Stepwise redesign of an antibody Fv against Blautia HPr

The target, the phosphocarrier protein HPr from Blautia: MDRFFIELNTQERVEEYLRIMGKYEGDVKILAGDYEVDGKSVLGIFSLDLSHPVEIILYAADEEIKKRLEKFRV

The starting heavy and light variable domains: VH: EVQLQESGPSLVKPSQTLSLTCSVTGDSFNSNEISWIRKFPGNKLEYMGYILNKGQTKYHPSLKSRISITRDTSKNQHYLQLSSVTTEDTATYYCANTDLDYWGEGTLVTVSA VL: DIVLTQSPATLSVTPGDSVSLSCRASQSVLTFLHWYQQKSHESPRLLIKYADILESGIPSRFSGSGSGTDFTLSINSVETEDFGMYFCQQLSTPPLTFGGGTKLEIK

In silico complex, binder last:
Amino acid sequence: MDRFFIELNTQERVEEYLRIMGKYEGDVKILAGDYEVDGKSVLGIFSLDLSHPVEIILYAADEEIKKRLEKFRV
Amino acid sequence: EVQLQESGPSLVKPSQTLSLTCSVTGDSFNSNEISWIRKFPGNKLEYMGYILNKGQTKYHPSLKSRISITRDTSKNQHYLQLSSVTTEDTATYYCANTDLDYWGEGTLVTVSA
Amino acid sequence: DIVLTQSPATLSVTPGDSVSLSCRASQSVLTFLHWYQQKSHESPRLLIKYADILESGIPSRFSGSGSGTDFTLSINSVETEDFGMYFCQQLSTPPLTFGGGTKLEIK
Repeated sequence: MDRFFIELNTQERVEEYLRIMGKYEGDVKILAGDYEVDGKSVLGIFSLDLSHPVEIILYAADEEIKKRLEKFRV
Repeated sequence: EVQLQESGPSLVKPSQTLSLTCSVTGDSFNSNEISWIRKFPGNKLEYMGYILNKGQTKYHPSLKSRISITRDTSKNQHYLQLSSVTTEDTATYYCANTDLDYWGEGTLVTVSA
Repeated sequence: DIVLTQSPATLSVTPGDSVSLSCRASQSVLTFLHWYQQKSHESPRLLIKYADILESGIPSRFSGSGSGTDFTLSINSVETEDFGMYFCQQLSTPPLTFGGGTKLEIK
């Protein structure tokens, strides 16, 4: 299980993030304030306040996915 | 794997409320997030709305005054209510997860006098 | 609302042919576009996520391409099980909308 903060503050960053997560086989959550959503769901992610960094939790280890997410990491 | 099953009456009279249940079974990480979609005669699909993990709902604007999506998490059931139906609401109704990769079998609802 | 226009409305082919189905959006949806298959008396089945990502369990003869307003679903060497309806869906802008569908039928 890997946890870190990411910045998804534009529609283009959300698009790139979701495309990366479309290839991830594990479960993922995104946490923002009191909210918790499926990190693979575009509807869930757009329900969050994305003007600030959000916390991602990757439940299955995947170093390639983590590497691809580094550009979003804060 | 998650399974979704719609249930409810297949015939509803005009002006009544259409009420459907979506039962969720199986192992699902986010089984509390459900969408409702309908397919009209002629193969036109309409995304009706959804409910998220924290109970937030979003509805198609044309349905907003008539639609309610709710759930009972203790029963793993979700509910669709559509009030004041007309024959134009005749359709096959589906529930699905919000990623739209798991769909129920669909249930045909006919609105007829 | 974003209008998705699918063409052709009907495509008649022989098994073994390769085909392309078009979906055009009335404004940019980036790559927030999914493709579904629906056979008679079945629920829609997700084929392609986000324009070009093959859903797990879908045969590799299916592929997608495009971004912005123009998208293509390709089927390389159509099999008899592939006949049915194909729909695109945008997830960029509420309300979420579907295309009118393309019917793939045997020639």

The site comprised target helical residues around Glu15, Arg19 and Leu43, together with a neighbouring strand leading to Asp38. Residues are numbered sequentially along each chain, not by an antibody convention. All structures and binding outcomes were computed, and none was measured. Each step was made on, and compared with, the best design so far, called the incumbent.

The first step combined heavy Leu52→Ile and Gln56→Thr in CDR-H2. The leucine had packed against target Gly44, while the glutamine grazed Tyr35 and Ser47. The pair was predicted to be binding-neutral, and the incumbent stood. Ile52 only brushed target Leu43, Gly44 and Ser47, and Thr56 made no steady contact, suggesting that the original contacts mattered little.

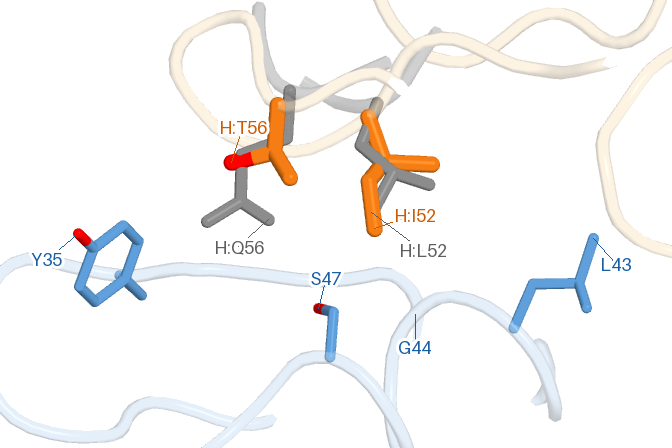
Heavy Leu52→Ile and Gln56→Thr, with old side chains gray, new ones orange, and target Tyr35, Leu43, Gly44 and Ser47 blue. Here and below, any dashes link polar atoms that lie close in one sampled model; some don't hold up in repeat predictions, and the text doesn't count them.

Heavy Asn32→Gly removed a CDR-H1 side chain that had no steady contact with the target. The replacement improved predicted binding and joined the incumbent. Glycine made no steady contact either, and heavy Thr98 lost its packing on target Leu43. The contacts did not explain the gain, though glycine may have let the loop settle differently.

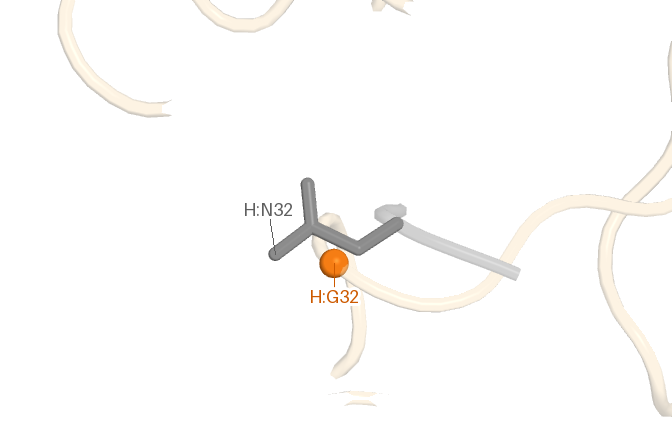
Heavy Asn32→Gly, with no target residue near enough to be drawn.

Light Leu91→Phe enlarged a CDR-L3 residue that packed against target Val42. Predicted binding dropped, and leucine was kept. The ring still met Val42, but heavy Glu33 and Tyr50 lost hydrogen bonds to the target backbone, so the added bulk may have shifted the Fv.

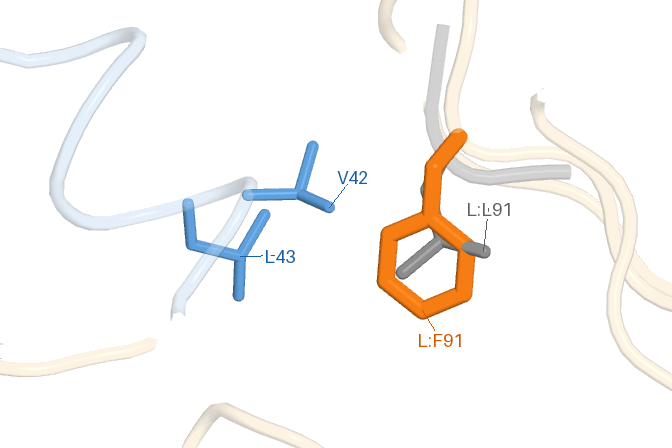
Light Leu91→Phe beside target Val42 and Leu43.

Light Leu30→His altered a CDR-L1 residue lying against target Gln11 and Glu15. For modelled binding the replacement was neutral, and it was not adopted. Histidine barely reached either residue, which implied that leucine's packing on this polar surface was worth little.

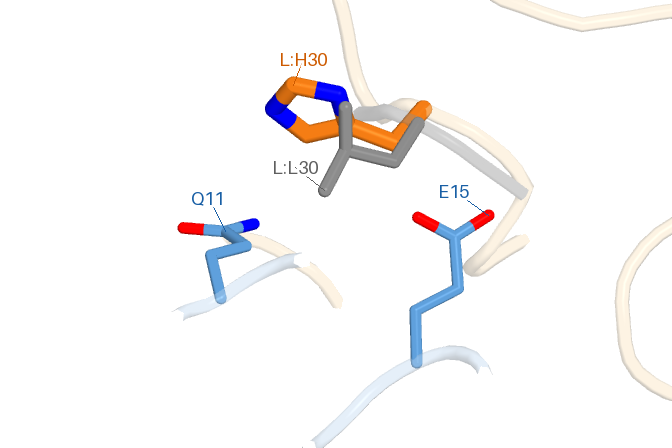
Light Leu30→His beside target Gln11 and Glu15.

Heavy Phe29→Tyr added a hydroxyl to a CDR-H1 ring resting on target Asp27, Lys29 and Tyr59. In the model the variant seemed a weaker binder, and it was dropped. Tyrosine hydrogen-bonded to the backbone of target Val28 but left Tyr59, while heavy Tyr50 and Gln56 lost hydrogen bonds. Satisfying the hydroxyl apparently cost more than it returned.

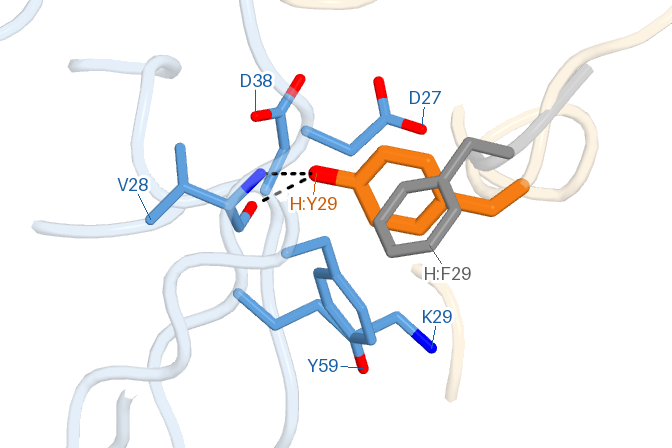
Heavy Phe29→Tyr among target Asp27, Val28, Lys29 and Tyr59.

Light Thr31→Trp replaced a CDR-L1 residue that held target Glu15 through both side-chain and backbone hydrogen bonds. It was a large loss for predicted binding and was discarded. Tryptophan kept the backbone bond and packed on Glu15 and Arg19, but gave up the side-chain bond, and heavy Asn30 and Asp99 also lost hydrogen bonds. The missing hydroxyl and the bulky indole probably both contributed.

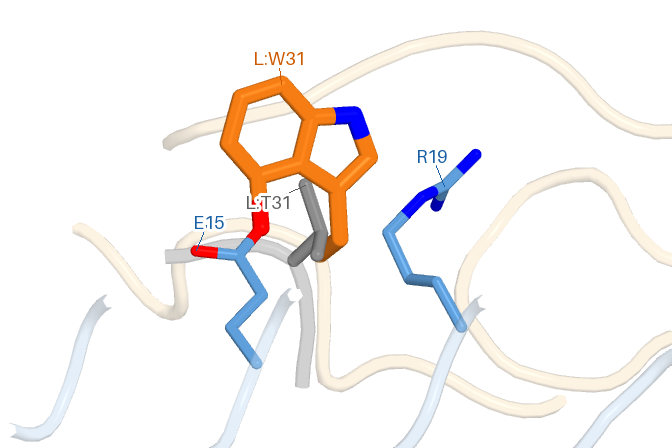
Light Thr31→Trp beside target Glu15 and Arg19.

Heavy Glu33→Lys reversed a charge in CDR-H1. The glutamate had hydrogen-bonded to the backbone of target Asp38, close to that residue's own negative charge. The replacement severely impaired predicted binding and was rejected. Lysine formed a salt bridge with Asp38, but the backbone bond disappeared and heavy Asn30 lost its hold on Asp38. One favorable charge pair seemingly could not compensate for the disturbed network.

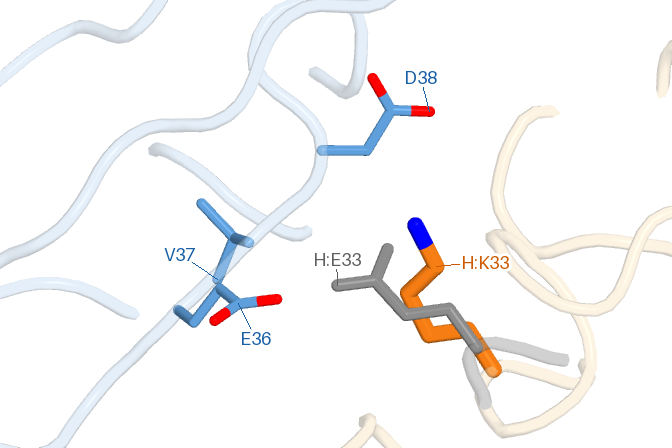
Heavy Glu33→Lys beside target Glu36, Val37 and Asp38.

Light Leu30→Arg put a positive charge where leucine had packed on target Gln11 and Glu15. Predicted binding rose, and the variant became the incumbent. Arginine retained that packing and formed salt bridges with target Glu12 and Glu15. Its long, charged side chain probably suited this acidic helix better than leucine or the largely uncharged histidine.

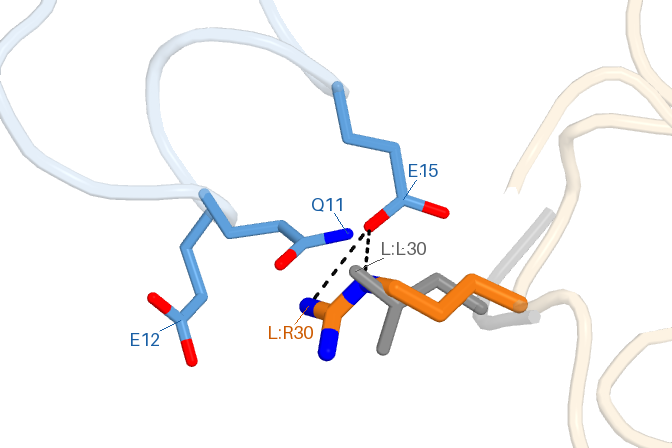
Light Leu30→Arg beside target Gln11, Glu12 and Glu15.

Heavy Asp27→Ser changed a CDR-H1 residue with no steady target contact. For computed binding it was detrimental, so aspartate stayed. Serine likewise made no steady contact, but nearby heavy Phe29 came away from target Tyr59. Any effect was presumably indirect, perhaps through the shape of the loop.

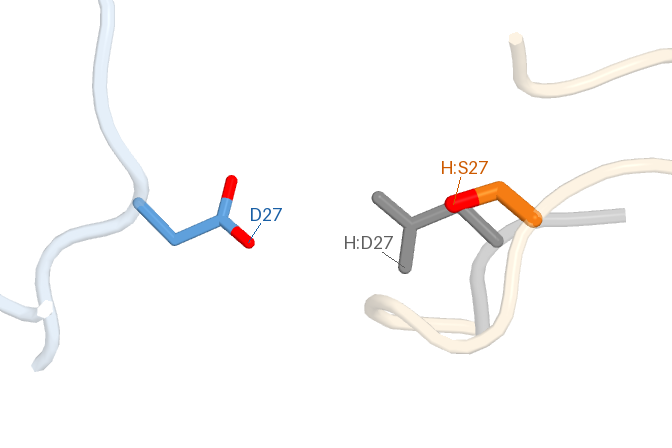
Heavy Asp27→Ser, shown with the target's own Asp27.

Light Phe32→Trp enlarged a CDR-L1 ring that packed on target Glu15, Val42 and Phe46. The modelled variant appeared to bind more weakly and was set aside. Tryptophan reached target Gln11 and Val14 but lost Val42, suggesting that the smaller ring sat better against the hydrophobic patch.

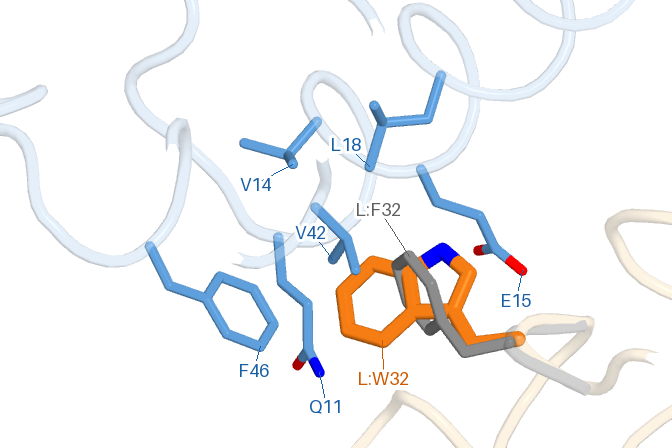
Light Phe32→Trp among target Gln11, Val14, Glu15, Val42 and Phe46.

Heavy Glu33→Tyr returned to the glutamate, which in this incumbent packed on target Val37 as well as bonding to the Asp38 backbone. The replacement was a large predicted loss and was not kept. Tyrosine hydrogen-bonded to the backbones of target Glu36 and Asp38, while heavy Leu52, Lys54 and Asp99 lost packing contacts. A backbone bond alone was evidently insufficient, and the ring may have crowded its neighbours.

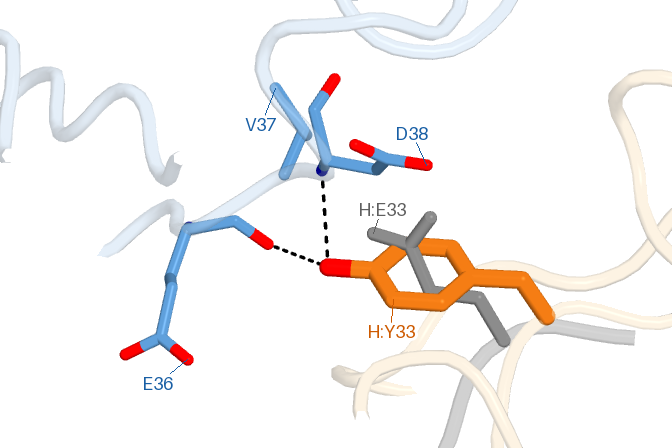
Heavy Glu33→Tyr beside target Glu36, Val37 and Asp38.

Heavy Glu33→Pro exchanged the same glutamate, the partner of target Val37 and Asp38, for a small, rigid residue. It sharply impaired modelled binding and was discarded. Proline only grazed target Ser41 and Gly44, and heavy Asn30 again released Asp38. Taken together, the replacements here suggested that glutamate's particular shape and bonding outweighed its unfavorable charge.

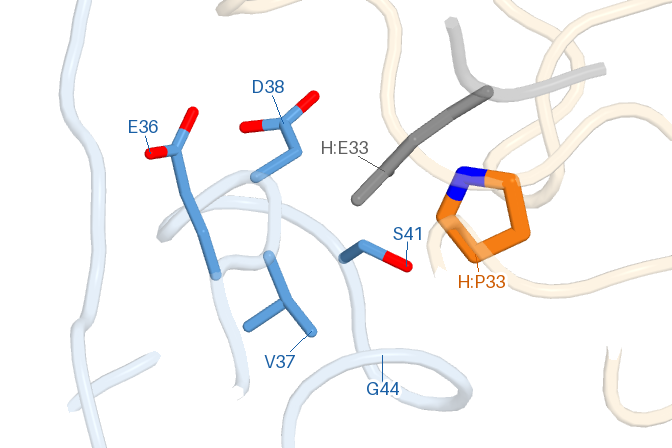
Heavy Glu33→Pro near target Val37, Asp38, Ser41 and Gly44.

Heavy Leu100→Phe enlarged a CDR-H3 residue that had no steady contact with the target. Predicted binding rose, and the replacement was carried forward. The ring packed against target Leu43, as heavy Thr98 now did again, although heavy Tyr47 lost that contact. Phenylalanine probably spanned a gap to this hydrophobic side chain that leucine could not.

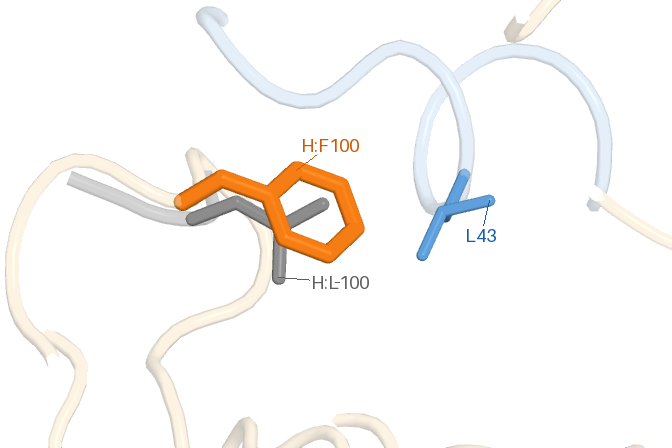
Heavy Leu100→Phe beside target Leu43.

Light Arg30→Leu restored the original residue in place of the arginine paired with target Glu12 and Glu15. The reversion was detrimental to predicted binding, and arginine remained. Leucine still packed on target Gln11 and Glu15 but could form no salt bridges, supporting the inference that charge was the useful feature.

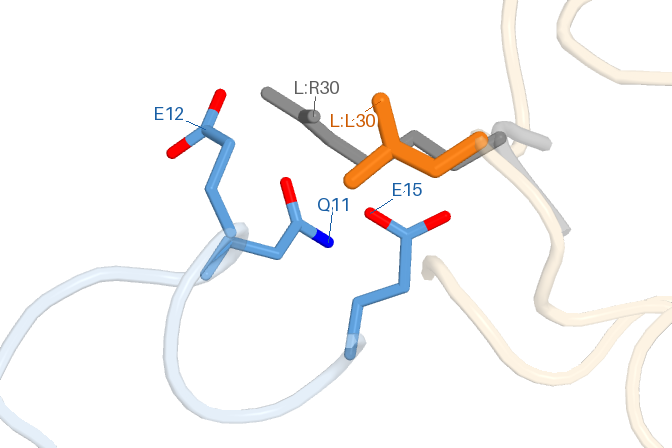
Light Arg30→Leu beside target Gln11, Glu12 and Glu15.

Light Thr31→Ser removed a methyl group from the residue that packed against and hydrogen-bonded to target Glu15. In the model the variant seemed no different as a binder, and the incumbent stood. Serine lost the packing but preserved the hydrogen bonds. Set against the tryptophan result, this pointed to a small hydroxyl-bearing side chain as the requirement.

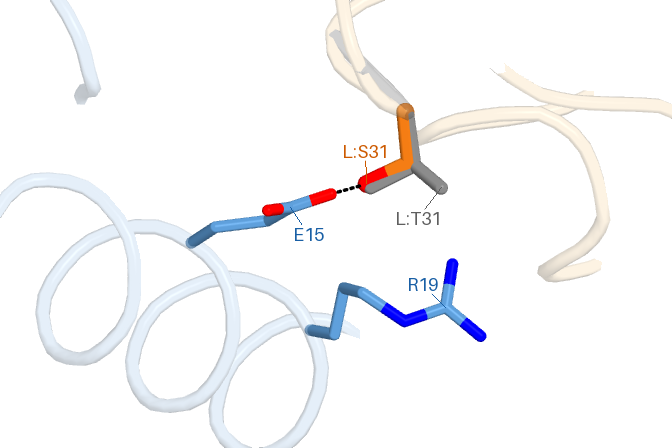
Light Thr31→Ser beside target Glu15 and Arg19.

Heavy Asp99→Gln in CDR-H3 was combined with light Ser92→Leu in CDR-L3. The aspartate had touched target Lys40 and bonded to the Ser41 backbone while lying near the like-charged Asp38; the serine barely reached Gln11. The pair was a gain for predicted binding and entered the incumbent. Gln99 hydrogen-bonded to target Asp38, and Leu92 packed on Gln11 and Phe46, although light Arg30 lost its bridge to Glu12. Relieved repulsion and added hydrophobic packing were both plausible causes, but neither replacement was tested alone.

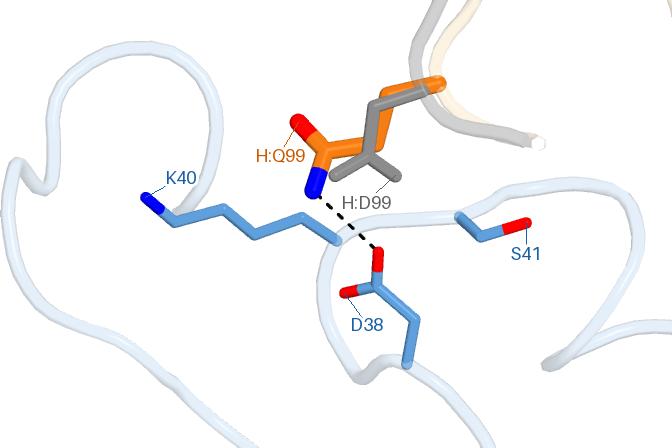
Heavy Asp99→Gln beside target Asp38, Lys40 and Ser41.

The best design overall thus carried heavy Asn32→Gly, Asp99→Gln and Leu100→Phe with light Leu30→Arg and Ser92→Leu. It was predicted to bind far better than the starting Fv, through a confidently modelled interface.

Its sequence: VH: EVQLQESGPSLVKPSQTLSLTCSVTGDSFNSGEISWIRKFPGNKLEYMGYILNKGQTKYHPSLKSRISITRDTSKNQHYLQLSSVTTEDTATYYCANTQFDYWGEGTLVTVSA VL: DIVLTQSPATLSVTPGDSVSLSCRASQSVRTFLHWYQQKSHESPRLLIKYADILESGIPSRFSGSGSGTDFTLSINSVETEDFGMYFCQQLLTPPLTFGGGTKLEIK

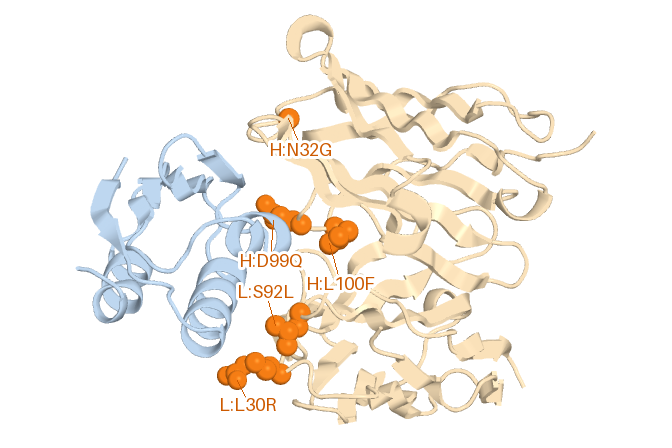
The final complex, with the target pale blue, the binder pale orange and side chains differing from the start as orange spheres.

On the target's Glu15 helix, the predictions favored polar partners: arginine at light 30 and threonine or serine at light 31, alongside the untested light Asp52 paired with target Arg19. On the hydrophobic patch of target Val42, Leu43 and Phe46, they favored closely fitted nonpolar side chains, namely phenylalanine at heavy 100 and light 32 and leucine at light 91. Around target Asp38 they favored hydrogen bonding from heavy Asn30 and Glu33, with heavy Gln99 and light Leu92 supported only as a pair. Heavy Phe29 was preferred against target Tyr59, and heavy Asp27 and Gly32 were preferred despite making no steady contact.

The predictions disfavored enlarging side chains that already fitted, as at light 31, 32 and 91 and heavy 29, and every replacement tried for heavy Glu33. In these models a new salt bridge or hydrogen bond was no assurance of a gain when the surrounding contacts gave way.